# Minibinder variants against an MmcQ/YjbR family protein

A tryptophan on a helix was the most distinctive residue of this site on the target, an MmcQ/YjbR family DNA-binding protein from Enterobacterales. The site also included an adjacent aspartate, several strand residues and a mostly polar loop. All structures and outcomes here came from computation, not from measurements of binding.

Target sequence: MTNSDLLTYCMSKPGAEQSVHSDWKATQIKSNGVLFAMVHEVKGRPAVSLKSTPALAELLREEHNDIFPSQHLNKSHWSTLYLDGSLKDSQIYYLVDASFDQIATVK

Starting minibinder, 83 residues: SERERRVLRRVLRDVEDFRESVRNTWEEVVEKAERIIEEALRGGSAAEAVRRIIKLVQEFVEFVMENLENSIKDLKDFARELQ

A model of the two together, with the target as the first chain:
Amino acid sequence: MTNSDLLTYCMSKPGAEQSVHSDWKATQIKSNGVLFAMVHEVKGRPAVSLKSTPALAELLREEHNDIFPSQHLNKSHWSTLYLDGSLKDSQIYYLVDASFDQIATVK
Amino acid sequence: SERERRVLRRVLRDVEDFRESVRNTWEEVVEKAERIIEEALRGGSAAEAVRRIIKLVQEFVEFVMENLENSIKDLKDFARELQ
């Protein structure tokens, strides 16, 4: 999956807005002012940082070598995954959906 | 109670993890600022270097504030678990 494909998918979410930070090589995607995805680079590889519950984050990192704690966001809830690694596109899209649902207001 | 102790430990870990995220991000700001200064010393513009460093720090503050807001929501969720 490319950065462009992922950005297109994130931008399809209701209220999505992106903010490009060239010196950081990062694009932040927010819904109604709340961050749910950050597309960036780790060790020169394309990556995305996504939010989850602490329990899901631990499970994902245990199951996938390409999923690891975020260095820049609170690692209790934010994990980083490589876009060019072992994860299938459908798994990455699922995790984006889960991150968006995490920040969506339910009540 | 044991449930309450588990919630408080999660709160402590969440607060500690936030501190680590800020520290890691600031270290990256310093690294980038050093490169910008080196470029200016090798024949770049000092004024441009200062402008880029100011922008780096402003973006750092924005990022920390957003990360903090997200963390506060998580702490409020923990508080609801205790009620």

In the starting model, binder Thr25, Glu28, Val29 and Lys32 on helix 1 and Leu56 and Glu59 on helix 2 surrounded target Trp24. Both helices also met the target loop from Gln71 to His77. Each candidate was made from the best design so far, called the baseline, and compared with it.

1. Asparagine in place of Asp74, on binder helix 2, made the modelled interaction much stronger. The aspartate had formed a salt bridge with target Lys51 and a hydrogen bond to His77, whereas the neutral amide hydrogen-bonded to target Ser76 and His77. The pose also shifted: binder Ser21 bonded to the backbone of target Leu73 and binder Glu62 paired with target Lys30, while binder Asp14 and Asp17 lost hydrogen bonds to the loop. An amide can both donate and accept hydrogen bonds, which may have suited this loop. The mutation was carried forward.

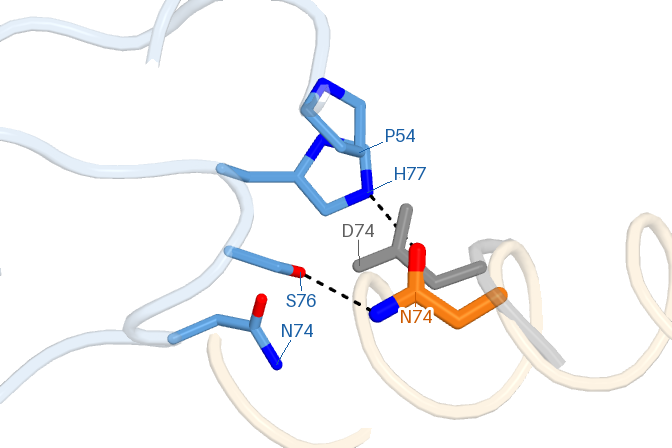
Asparagine (orange) in place of Asp74 (gray) near target Asn74, Ser76 and His77 (blue), with the old binder laid onto the new pose. Throughout, dashed lines are the polar contacts of just the one model drawn; only those that persist from model to model count as bonds in the text.

2. Glutamine in place of Ser21, on helix 1, was predicted to be severely damaging. The serine had hydrogen-bonded to the backbone of target Leu73, but the candidate could not be placed reliably on the target. A longer side chain probably lacked room so close to the loop.

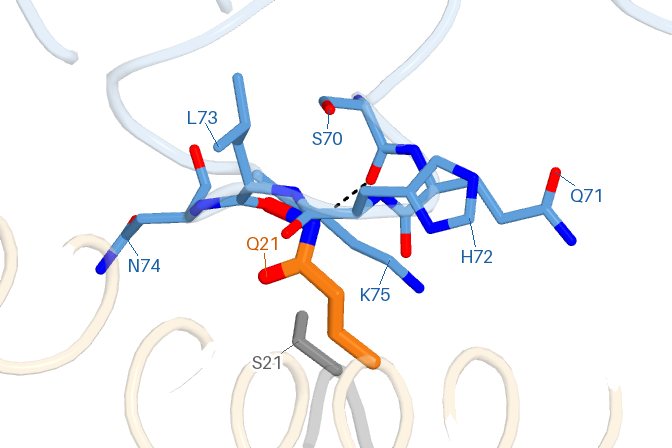
Glutamine in place of Ser21, beside the target loop from Ser70 to Lys75.

3. With arginine in place of Leu56, on helix 2, the modelled interaction became much weaker. The leucine had rested against target Trp24, and no dependable pose emerged after the change. A long, charged side chain was probably a poor substitute in this nonpolar contact.

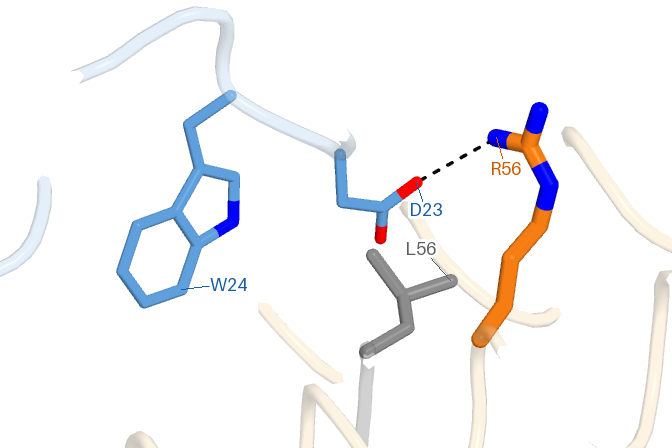
Arginine in place of Leu56, with target Asp23 and Trp24.

4. Tyrosine in place of Ile36, on helix 1, greatly weakened the modelled interaction. The isoleucine had only grazed target Asp23, so its contacts did not explain why the candidate lacked a credible pose. The ring may have crowded the interface or the binder's own helices.

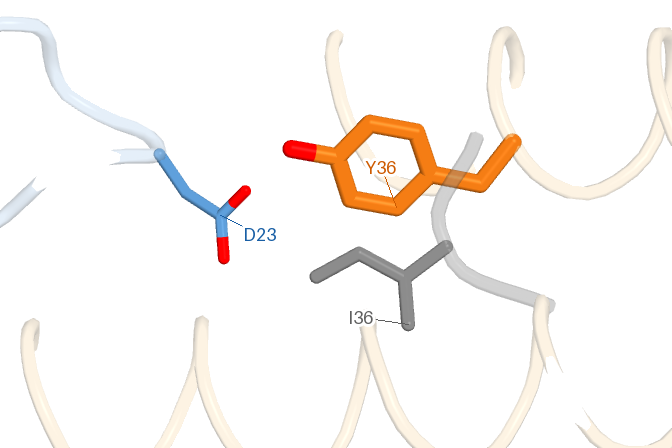
Tyrosine in place of Ile36, near target Asp23.

5. Tryptophan in place of Glu59, on helix 2, was predicted to be damaging. Like the glutamate, it lay against target His21 and Trp24 and hydrogen-bonded to Gln28, but the bond to His21 disappeared. Binder Lys32 also lost its hold on target Asp23, and binder Glu62 its salt bridge to target Lys30, suggesting that the bulky ring disturbed its surroundings.

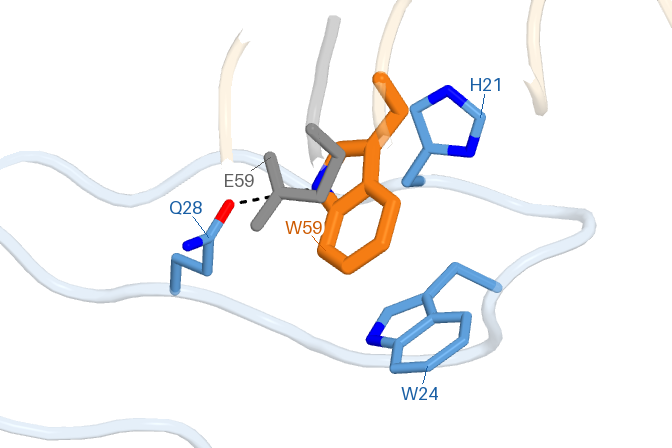
Tryptophan in place of Glu59, with target His21, Trp24 and Gln28.

6. This candidate combined tryptophan in place of Glu20, glutamate in place of Arg52 and isoleucine in place of Lys73. The modelled interaction was much weaker, with no trustworthy pose. On helix 1, Glu20 had leaned on target Lys75; on helix 2, Arg52 had formed a salt bridge with target Asp23 and Lys73 had brushed target His77. Charge reversal opposite Asp23 was a plausible cause, although no mutation was isolated.

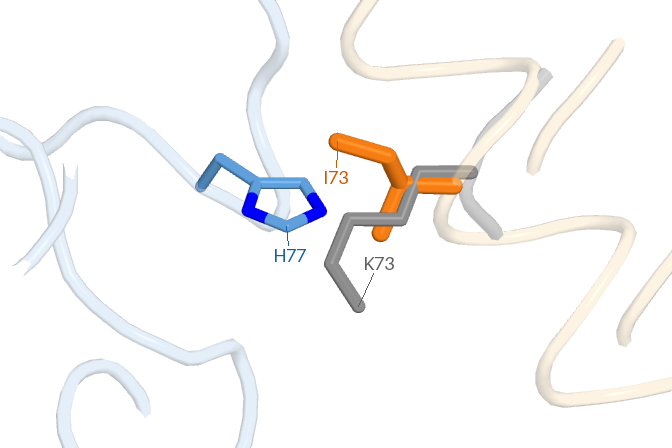
Isoleucine in place of Lys73 near target His77, with the variant laid onto the earlier design's pose.

7. Leucine in place of Phe63, on helix 2, was predicted to be advantageous. The ring had contacted target Trp24, Met38, His72 and Leu73, of which leucine kept only Leu73. However, binder Ser21 gained contacts with target His72 and Lys75, and binder Asn24 bonded to the backbone of target Gln71. The smaller nonpolar side chain may have let helix 1 settle against the loop. This candidate became the baseline.

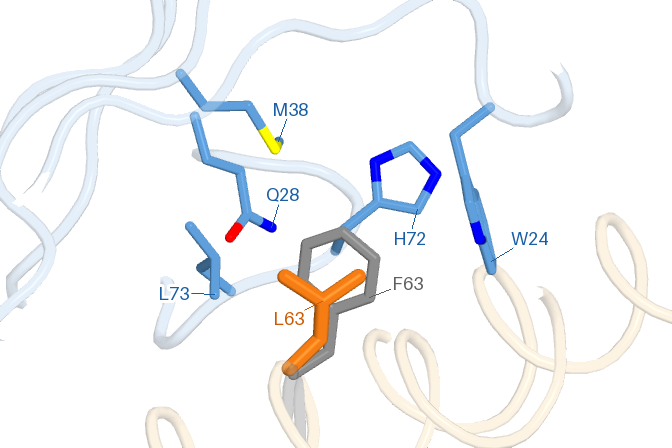
Leucine in place of Phe63, with target Trp24, Met38, His72 and Leu73.

8. Threonine in place of Asp14, on helix 1, left the modelled interaction essentially unchanged. The aspartate had scarcely reached target Asn74 and Ser76, and threonine made no lasting contact. Although some contacts shifted elsewhere, the position appeared peripheral in this pose. The baseline kept Asp14.

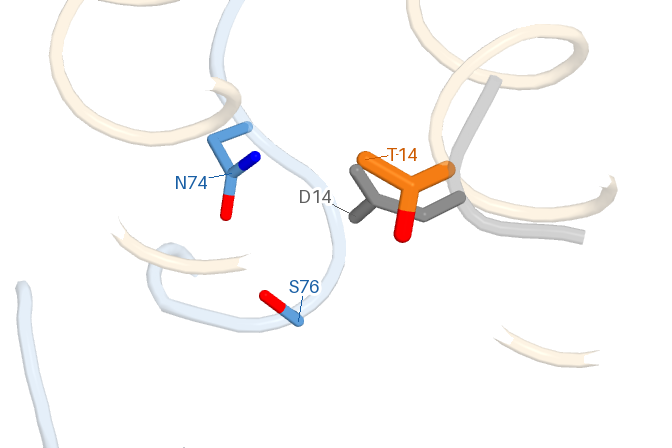
Threonine in place of Asp14, near target Asn74 and Ser76.

9. Aspartate in place of Asn24, aspartate in place of Lys55 and methionine in place of Glu59 together strengthened the modelled interaction. On helix 1, binder position 24 lost its hydrogen bond to the backbone of target Gln71. On helix 2, position 55 stayed at the fringe of target Trp24, while methionine gave up the glutamate's hydrogen bonds and lay across target His21, Trp24 and Gln28. Its flexible, nonpolar chain may have fitted that surface well, but the gain belonged to the group. All three mutations were carried forward.

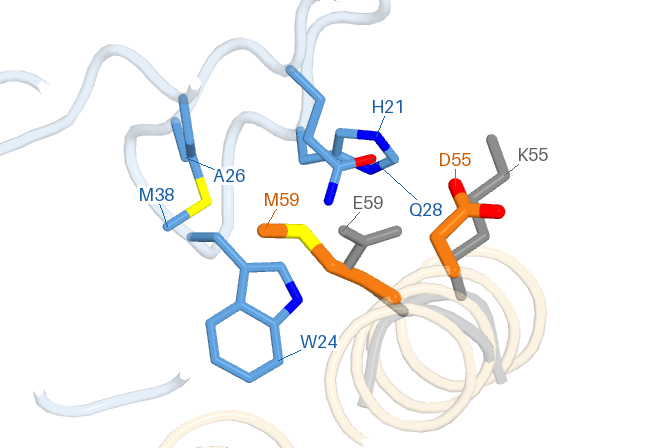
Methionine in place of Glu59 and aspartate in place of Lys55, with target His21, Trp24 and Gln28.

10. Asparagine in place of Glu28, on helix 1, was predicted to be tolerated. The shorter side chain stayed against target Trp24 but lost both packing and a hydrogen bond with His72, which suggested that those contacts were dispensable. The mutation was not retained.

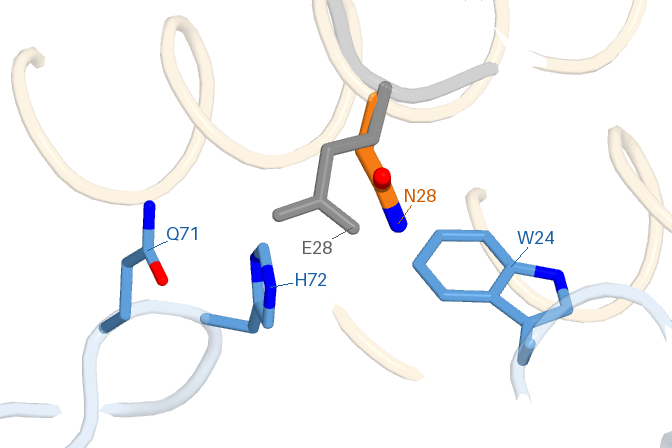
Asparagine in place of Glu28, with target Trp24, Gln71 and His72.

11. Alanine in place of Arg52, on helix 2, made the modelled interaction much weaker. Alanine still touched target Asp23 but could not form the salt bridge. Binder Arg51 paired with that aspartate instead, while binder Glu48 brought a like charge close to it. The substitute pairing apparently did not make up for the original.

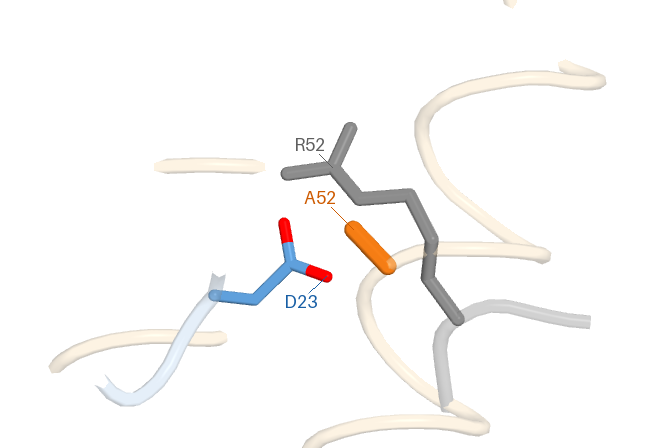
Alanine in place of Arg52, opposite target Asp23.

12. With histidine in place of Asn70, on helix 2, the modelled interaction got weaker. The ring kept the contacts with target Asn74 and His77 and added Lys51, but lost the hydrogen bond to target Trp78. Binder Glu20 and Ser21 also lost contacts with the loop, so the larger residue may have unsettled the fit there.

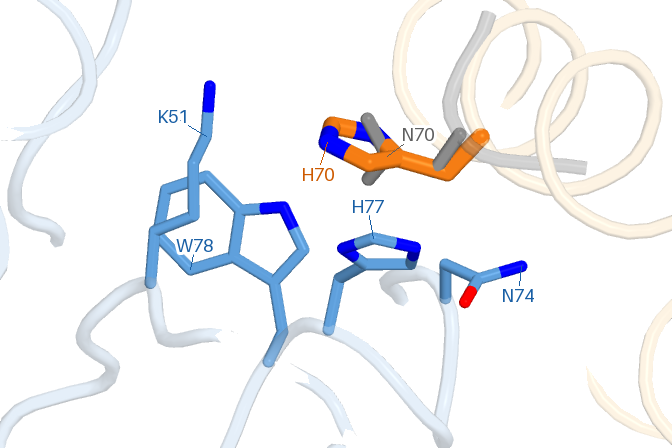
Histidine in place of Asn70, with target Lys51, Asn74, His77 and Trp78.

13. Arginine in place of Met59, on helix 2, was predicted to be damaging. It still lay against target His21 and Trp24 but no longer against Gln28. Its charged tip was presumably less suited than methionine to covering this patch.

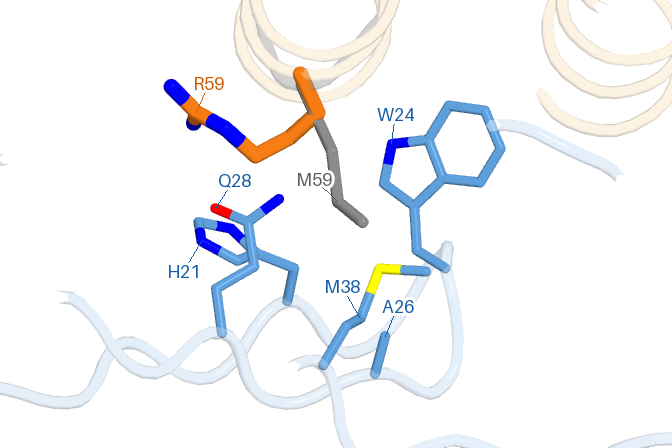
Arginine in place of Met59, with target His21, Trp24 and Gln28.

14. Phenylalanine in place of Leu56, aspartate in place of Ser71 and serine in place of Asn74, all on binder helix 2, greatly weakened the modelled interaction. Phenylalanine preserved the packing with target Asp23 and Trp24 and added a backbone hydrogen bond, and the aspartate still bonded to target Asn74. Serine lost the bonds to target Ser76 and His77, and binder Lys32 lost contacts with target Asp23 and Trp24. Either loss could have mattered, and the mutations' effects could not be separated.

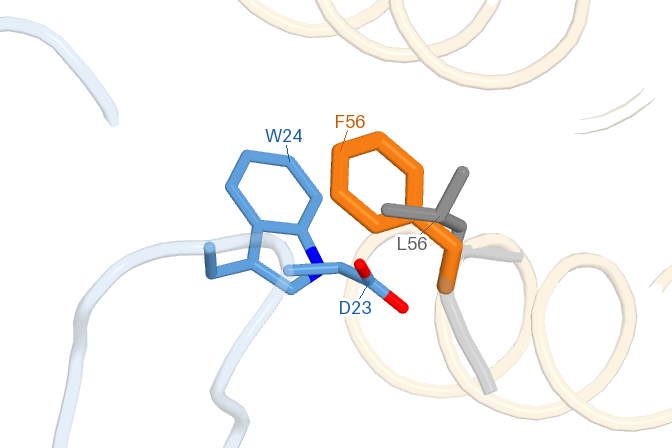
Phenylalanine in place of Leu56, with target Asp23 and Trp24.

15. Serine in place of Leu63, on helix 2, gave a weaker modelled interaction. It traded packing against target Leu73 for a hydrogen bond to the backbone of target His72, and binder Asn70 lost its bond to target Trp78. Since leucine had also outperformed phenylalanine, this position seemed to prefer a medium-sized nonpolar side chain.

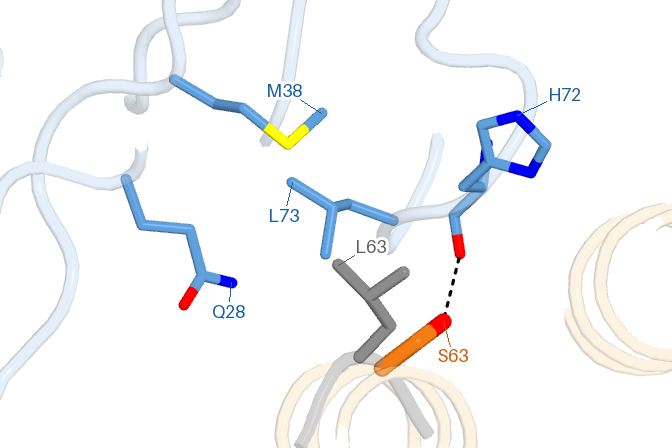
Serine in place of Leu63, with target Met38, His72 and Leu73.

16. Tyrosine in place of Asn70, on helix 2, was predicted to be highly damaging. It touched target Lys51, Asn74 and His77 and hydrogen-bonded to Lys51, but neither it nor binder Glu66 now bonded to target Trp78. As with histidine, binder Glu20 and Ser21 lost loop contacts. Both rings appeared to fit worse than the compact amide.

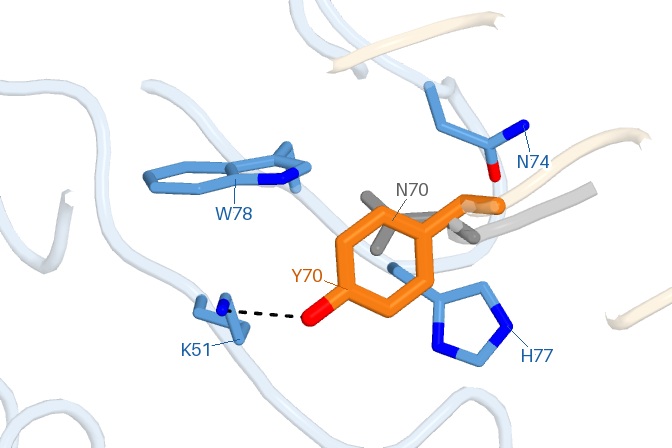
Tyrosine in place of Asn70, with target Lys51, Asn74, His77 and Trp78.

17. With glycine in place of Arg52, on helix 2, the modelled interaction weakened sharply. The salt bridge to target Asp23 vanished, and binder Asp55 came close to that like charge. Glycine can also destabilize a helix, but the similar outcome with alanine pointed to the missing charge pair.

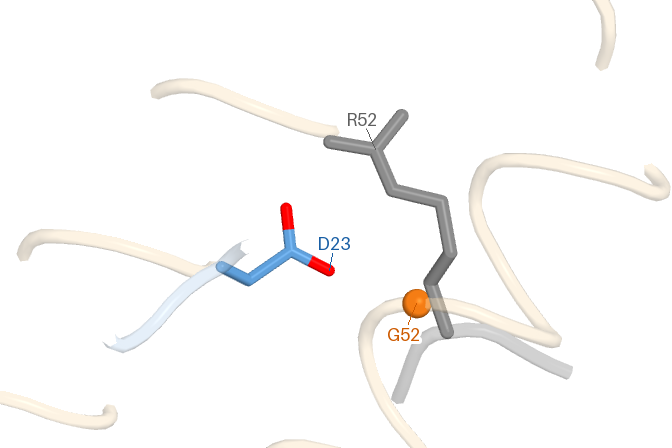
Glycine in place of Arg52, opposite target Asp23.

18. Leucine in place of Lys32, on helix 1, was predicted to be tolerated. It stayed against target Trp24 but lost the lysine's packing and backbone hydrogen bond with target Asp23, which binder Ile36 now contacted. A hydrocarbon chain beside the tryptophan seemed sufficient here. The baseline kept Lys32.

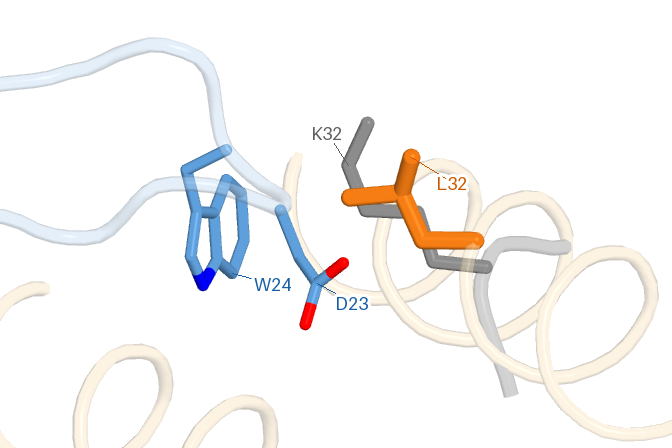
Leucine in place of Lys32, with target Asp23 and Trp24.

The best design overall was candidate 9, with a confidently predicted interface and a much stronger modelled interaction than the start. Its mutations gave the binder Asp24, Asp55, Met59, Leu63 and Asn74.

Final sequence: SERERRVLRRVLRDVEDFRESVRDTWEEVVEKAERIIEEALRGGSAAEAVRRIIDLVQMFVELVMENLENSIKNLKDFARELQ

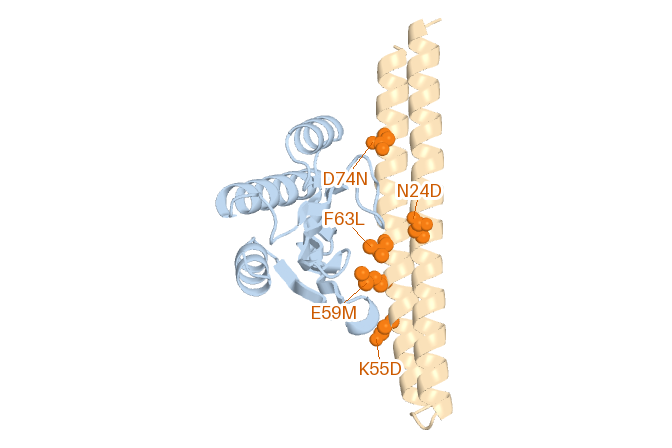
The whole final complex, with the target pale blue, the binder pale orange and the side chains that differ from the start as orange spheres.

The predictions favored a binder that enclosed target Trp24 with largely nonpolar surfaces, including Val29, Leu56 and Met59, and met target Asp23 with Arg52. Along the target loop, they favored a medium-sized nonpolar residue at binder position 63 and compact hydrogen-bonding residues around it: Ser21 for the loop backbone, Asn70 for nearby target Trp78, and Asn74, rather than aspartate, for target Ser76 and His77. Binder positions 14, 28 and 32 each tolerated the one substitution tried. The predictions disfavored removing the binder's positive charge at 52, lengthening the side chain at 21, placing arginine at 56 or 59 or serine at 63, and using aromatic rings at 36, 59, 63 or 70.